Q: The target is mitochondrial 5-demethoxyubiquinone hydroxylase from Aphidinae.

Target sequence: MVVQKMTSSRIIFQRGLHGANKKLDSLIRVNHAGELGADRIYAGQMAVLGNSSVGPKIKHMWEQEKVHRNKFEQLITQNRVRPSLLFPLWHCAGYVLGAGTALMGPKAAMACTVAVETVIVEHYNDQLRDLMDDPEADKELLETIKKFRDEEQEHHDCGIDHGAEQAPFYDALTKVIKTGCKVAIEVAKRV

Starting binder sequence: MDDPFDPDSPVGRAARRLRRALRRGDAADPAVDDLIDLYIDSGGGDDPVATAYVRELLRAYRAQ

The two are predicted to dock like this:
Amino acid sequence: MVVQKMTSSRIIFQRGLHGANKKLDSLIRVNHAGELGADRIYAGQMAVLGNSSVGPKIKHMWEQEKVHRNKFEQLITQNRVRPSLLFPLWHCAGYVLGAGTALMGPKAAMACTVAVETVIVEHYNDQLRDLMDDPEADKELLETIKKFRDEEQEHHDCGIDHGAEQAPFYDALTKVIKTGCKVAIEVAKRV
Amino acid sequence: MDDPFDPDSPVGRAARRLRRALRRGDAADPAVDDLIDLYIDSGGGDDPVATAYVRELLRAYRAQ
């Protein structure tokens, strides 16, 4: 009797969590694509600036993005979410953007970081607002997204502290990058 | 709905700041995000009355 009840409860609980929440699946897919993109941006920046004075800061931020990426890869497996069909595009575009802005100099690389992290923080804040309205939202997921949002804000602040606003063509550069990130997020929600 | 939070608590002050911003028609984004952060940090979701009030404020925020 007890074994049968435990088995039945686990099955019903798992199906309720996975089968009832397409919003959760889309959230995991989009966040994975975003963290993949951020990982590749920092990889591209490291390829150009790894031996520079900002190299240790870029490496620290990259290590944190690896943790974020790994968490969402775990959630993909646990929730059987299909990753974005545009995975190769995010992988390549992130690296080109990171390396490209780093070739413009360390201040441009920091401006790229500031632009990307601004959009990611806004995105995570939108998700937190949405999850608060969902009575079935997982409390651990809320805490995870808040933690990652706070770490992305620290990356943004690090970029500001390391001369992002003094990058050549800062306003135009950051506006283009922010717009591209916002478009990528909307595409990733759908594919 | 009556505010269920301790008025001297950080989350209670955040809830009142959000409500004030909503009544005045001011930009409420920082206040709503502060409330969410403090609600999560306080172990939110364990008190259905507090959760219902936070959702009421969020609905008012979205209607703006």

A: All structures and effects of sequence changes here are computed predictions, not measurements.

Q: The binder's D6 sits in a loop, with no steady target contact. Tell me plainly whether D6P is predicted to help or harm binding.

A: Neither, really. Proline makes no steady contact either, and the starting design remains the reference.

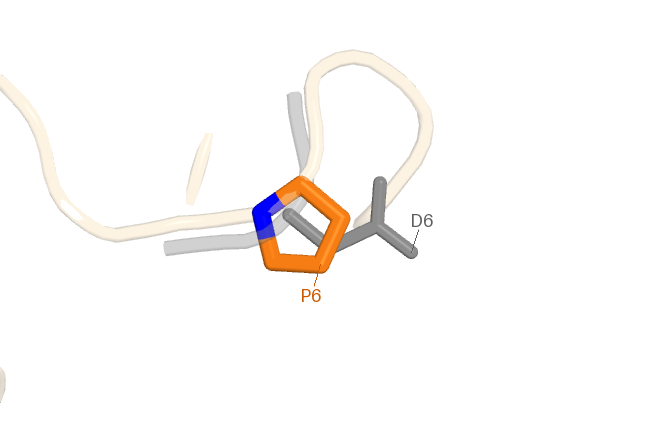
D6P has no target residue near enough to draw; close-ups show old side chains in gray, new ones in orange and target residues in blue. Here and below, any dashes link polar atoms that lie close in one sampled model; only those that persist from model to model count as bonds in the text.

Q: On binder helix 2, D29 grazes the target's R129, and D41 forms a salt bridge with its K146. What would you anticipate from D29E with D41I?

A: Essentially no change in predicted binding. E29 gains a salt bridge to R129, while I41 only rests against K146, so gain and loss may cancel. Neither change is kept.

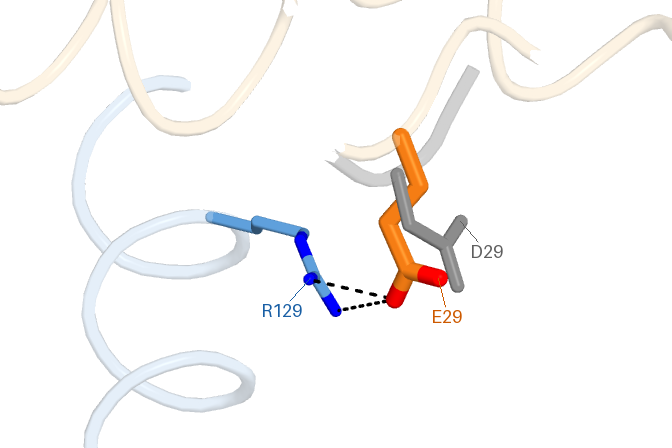
D29E beside the target's R129.

Q: The binder's loop residue G43 makes a backbone hydrogen bond to target K139. Does G43K disrupt association?

A: Yes, severely in the prediction, which finds no reliable placement for this variant. The loop may need a backbone shape that glycine adopts more easily than lysine.

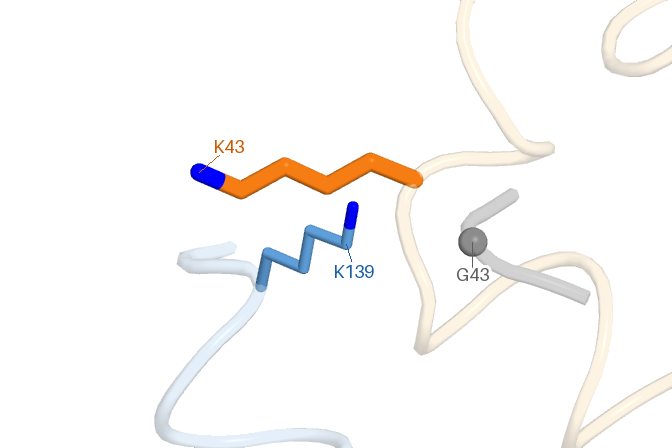
G43K laid onto the reference pose, with target K139.

Q: Y39 on binder helix 2 lies against target M132. Does Y39F help or harm?

A: Neither, by the prediction. Phenylalanine still meets M132, suggesting that the hydroxyl adds little. The reference keeps Y39.

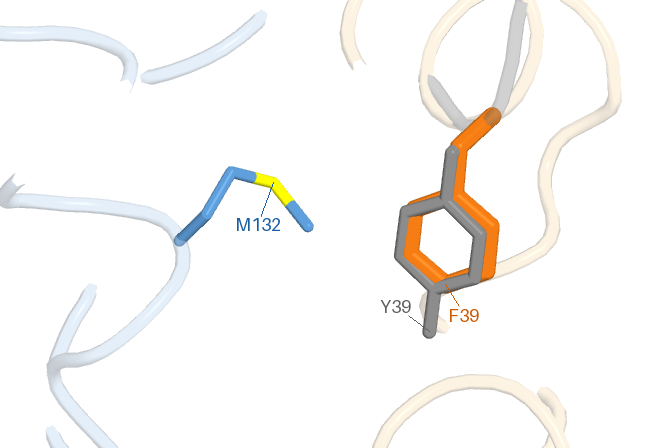
Y39F beside the target's M132.

Q: G45, in the binder's loop, has no lasting target contact. What would you expect from G45L?

A: An improvement in predicted binding, making this the new reference. Leucine nestles against target K139, L142 and E143, probably adding useful nonpolar contact. Elsewhere, binder V32 reaches target R129 and binder V54 reaches target M132, although binder I40 leaves L142 and E143, and binder G43 loses its hydrogen bond.

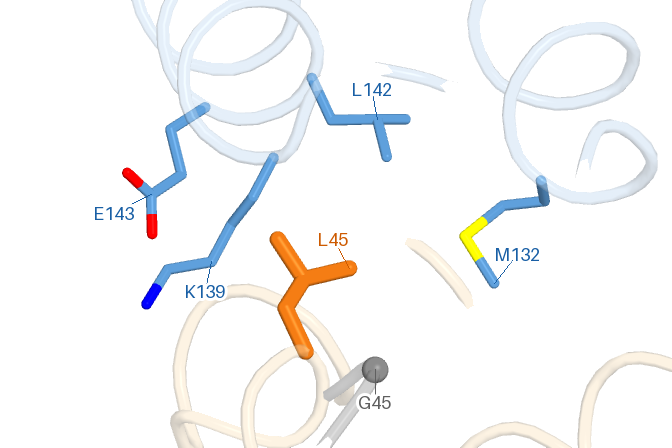
G45L among target M132, K139, L142 and E143.

Q: R55 on binder helix 3 hydrogen-bonds to the target backbone at M132 and D134 and touches P135. Does R55H disrupt association?

A: Yes, modelled association weakens. Histidine touches M132 and keeps that backbone bond, but loses D134 and P135. Those losses alone need not be the cause.

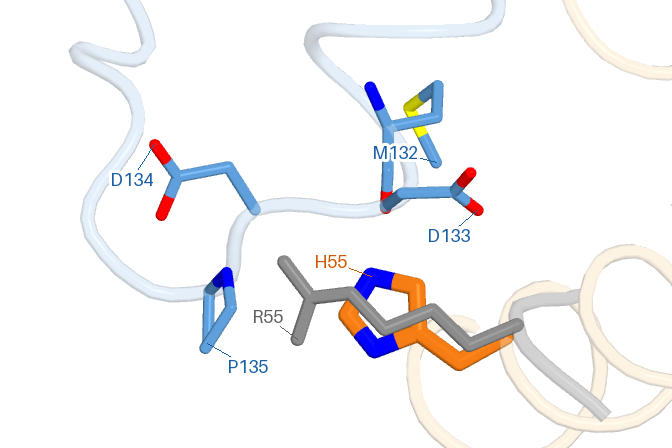
R55H with target M132, D133, D134 and P135.

Q: On binder helix 2, D33 touches target N125 and forms a salt bridge with R129, while I36 lies against target L128, R129 and M132. Does D33T with I36L help or harm?

A: It harms predicted binding. T33 offers R129 a hydrogen bond in place of the salt bridge, and L36 misses L128. Either the lost charge or the altered shape could be responsible.

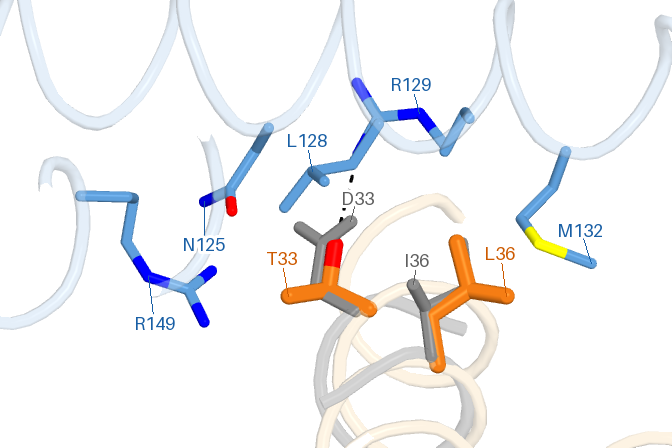
I36L and D33T with target N125, L128, R129, M132 and R149.

Q: The binder's loop residue D47 has no steady partner on the target. What outcome would you anticipate for D47S?

A: A large decline in predicted binding. Serine has no partner either, and the small shifts elsewhere, such as binder L45 leaving target E143, don't explain it. Aspartate might support the loop's shape.

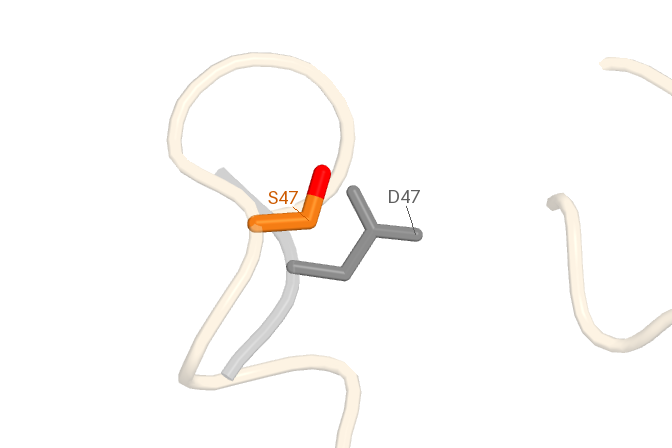
D47S, with no target residue close enough to draw.

Q: D37 on binder helix 2 pairs with target K146 near the like-charged D150, and binder L45 touches target K139, L142 and E143. Does D37N with L45F disrupt association?

A: Yes, it is predicted to. N37 trades the salt bridge for a hydrogen bond and packing with K146, while F45 gains target M132 but loses E143. Lost charge or added bulk could each contribute.

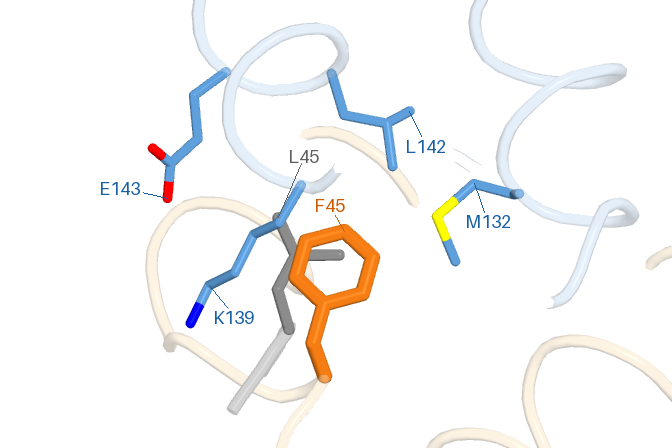
L45F among target M132, K139, L142 and E143.

Q: Back to binder R55, which bonds to the target backbone and touches P135. Tell me plainly whether R55V helps or harms.

A: Neither, really, in the prediction, so R55 stays. Valine simply rests against target D133. Arginine's backbone bonds therefore seem dispensable, and their loss doesn't explain histidine's decline.

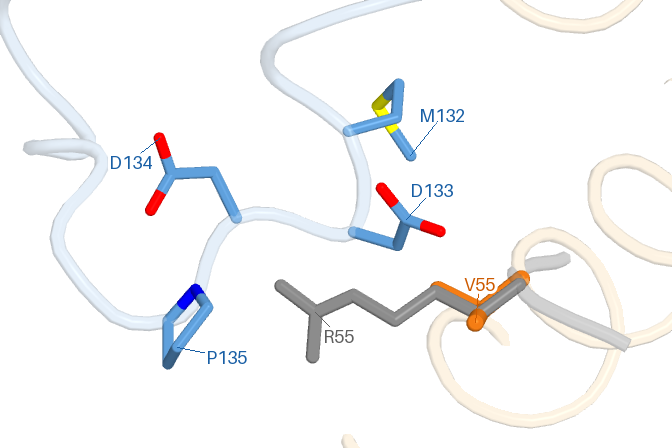
R55V with target M132, D133, D134 and P135.

Q: Binder D33 meets target N125 and R129, and binder L45 meets target K139, L142 and E143. What would you expect from D33L with L45F?

A: A steep decline in predicted binding, with no dependable pose to inspect. Removing R129's charged partner is a plausible cause, but phenylalanine may share the blame.

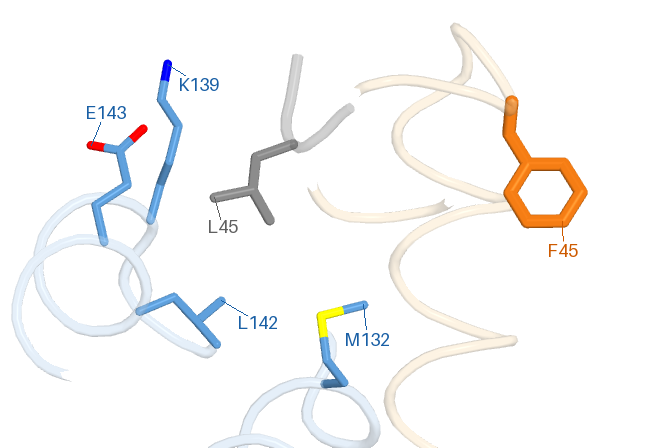
L45F laid onto the reference pose, with target M132, K139, L142 and E143.

Q: On binder helix 2, D37 forms a salt bridge with target K146, and I40 leans on the same lysine. Does D37R with I40D disrupt association?

A: Yes, modelled association suffers greatly, and the binder's placement becomes uncertain. Arginine may repel K146, and aspartate removes a nonpolar contact, but their effects can't be separated.

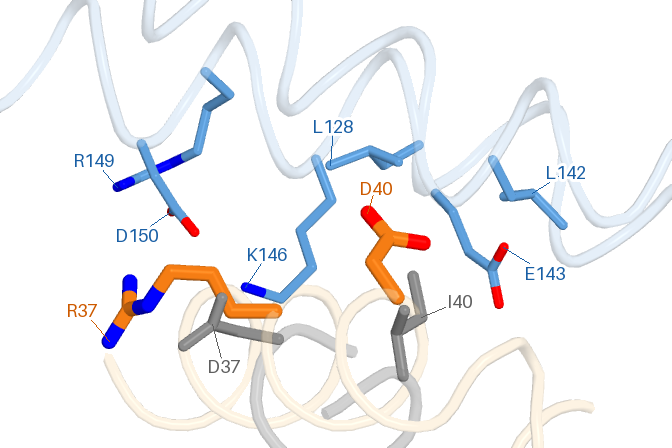
D37R and I40D laid onto the reference pose, with target L128, L142, E143, K146, R149 and D150.

Q: Binder D29 only brushes target R129, and E56 on binder helix 3 has no steady contact. Does D29L with E56Y help or harm?

A: It helps predicted binding greatly, and both changes enter the reference. L29 lies against R129, perhaps using the arginine's hydrocarbon stem, while Y56 makes no steady contact. Binder L45 also gains target M132. Both changes remove negative charge, and neither can be credited alone.

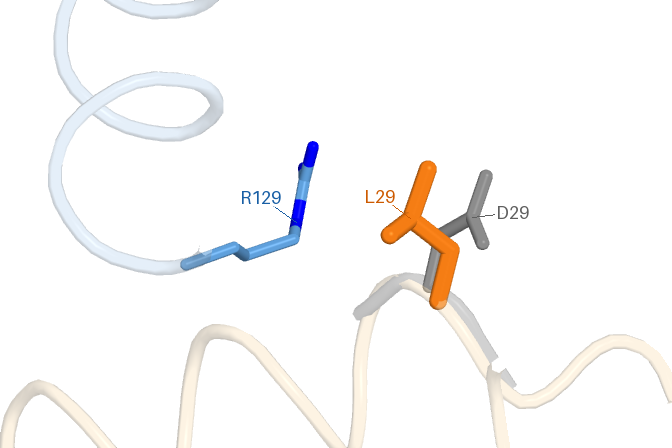
D29L beside the target's R129.

Q: Binder Y39 still rests on target M132. If you tried Y39L, what would you anticipate?

A: Better predicted binding, so this variant becomes the reference. Leucine keeps the M132 contact. Since phenylalanine makes no real difference, a smaller aliphatic side chain may fit the methionine better than a ring does.

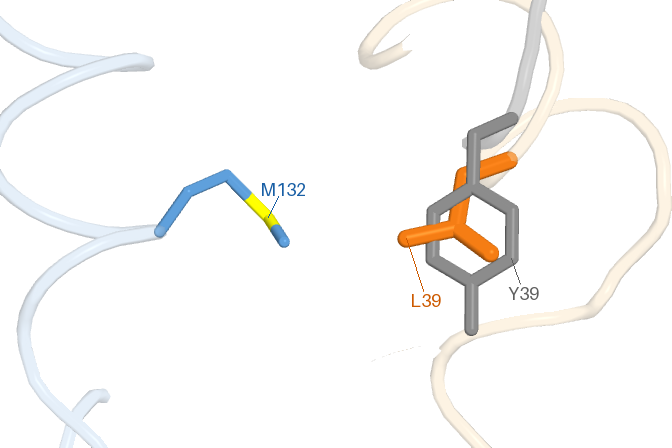
Y39L beside the target's M132.

Q: Binder D33 retains its contact with target N125 and its salt bridge to R129. Does D33Y alone disrupt association?

A: Yes, strongly, according to the prediction. Tyrosine still touches N125 and hydrogen-bonds to target D126 and R129, but those bonds apparently cannot replace the charge pair.

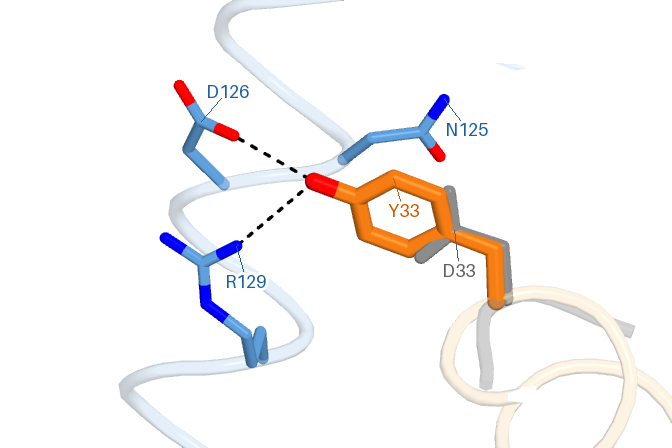
D33Y with target N125, D126 and R129.

Q: For that same binder aspartate, beside target N125 and R129, does D33N help or harm?

A: It harms predicted binding badly. Asparagine loses R129, instead hydrogen-bonding to target N125 and Q153 and touching R149. It is nearly aspartate's size, so the negative charge is probably what matters.

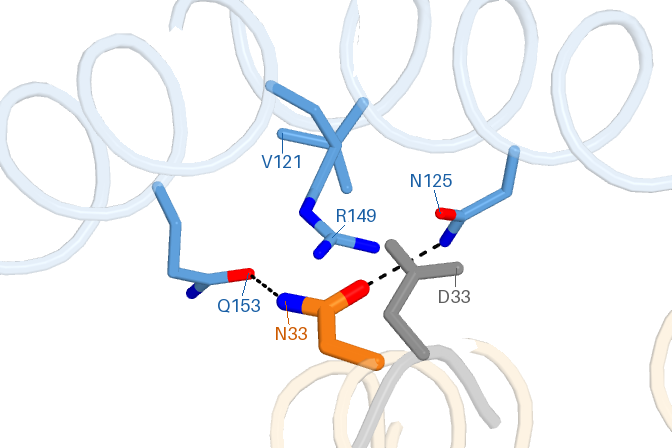
D33N, with the reference binder laid onto the new pose, near target V121, N125, R149 and Q153.

Q: Binder L29 touches target R129, and binder I36 touches target R129 and M132. What would you expect from L29D with I36V?

A: A large drop in predicted binding, leaving no trustworthy pose. Both changes reduce the nonpolar surface offered to R129, which may be the reason, though their shares are unknown.

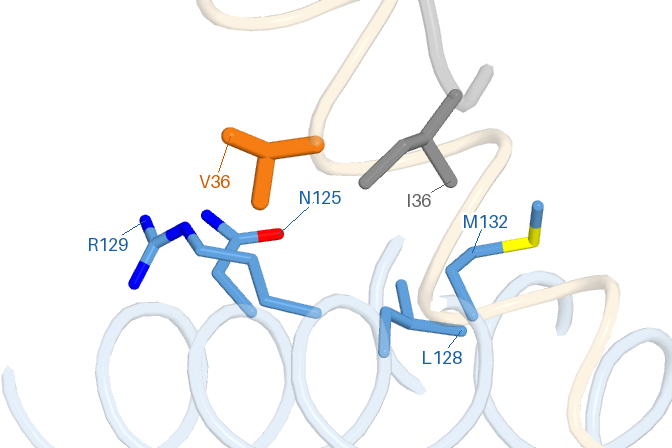
I36V laid onto the reference pose, with target N125, L128, R129 and M132.

Q: The binder's loop residue D46 forms a salt bridge with target K139. R62, on binder helix 3, touches target R129 and pairs with D130 and D133. Does D46P with R62K disrupt association?

A: Yes, predicted association falls sharply, and no convincing arrangement emerges. Proline removes a charge and constrains the loop, while lysine may not reproduce arginine's pairing. Either could matter.

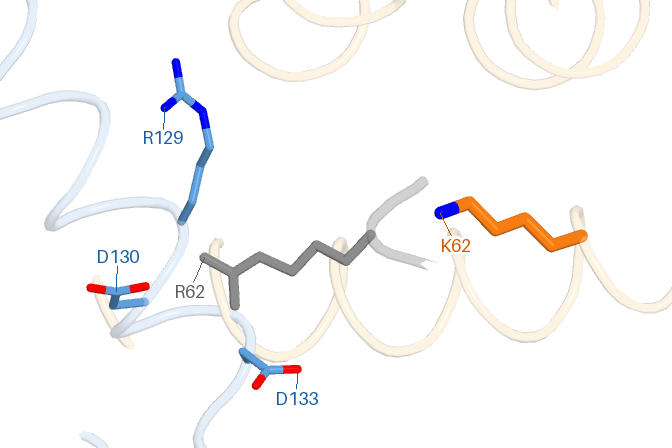
R62K laid onto the reference pose, with target R129, D130 and D133.

Q: Which design comes out best overall?

A: The one carrying D29L, Y39L, G45L and E56Y. It is predicted to bind far better than the start, with a confidently modelled interface.

Its sequence: MDDPFDPDSPVGRAARRLRRALRRGDAALPAVDDLIDLLIDSGGLDDPVATAYVRYLLRAYRAQ

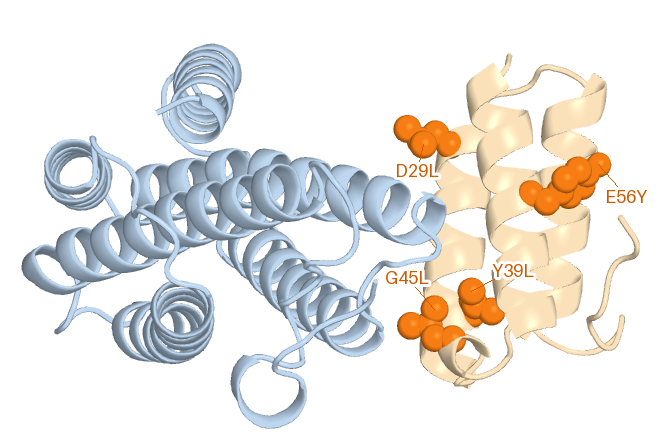
The whole final complex, with the target pale blue, the binder pale orange and side chains that differ from the start as orange spheres.

Q: What does this target want from a binder?

A: The predictions favor nonpolar packing bordered by complementary charges. Binder I36, L39, L45, V54 and L58 gather around target M132, with leucine preferred over tyrosine at 39 and over glycine at 45. Binder L29 and V32 lie against target R129, though leucine's benefit at 29 is seen only alongside Y56.

The clearest charge preference is aspartate at binder position 33, facing target R129. The best design also pairs binder D37, D41 and D46 with target R149, K146 and K139 respectively, and sets binder R59 and R62 against the acidic patch around target D133. The individual worth of those pairs is less certain.

The predictions argue against neutralizing binder D33, placing histidine at 55 even though valine is tolerated, or combining a positive charge at 37 with a negative one at 40. They also favor keeping the binder's G43 and D47, since a loop residue can matter even without a side chain touching the target.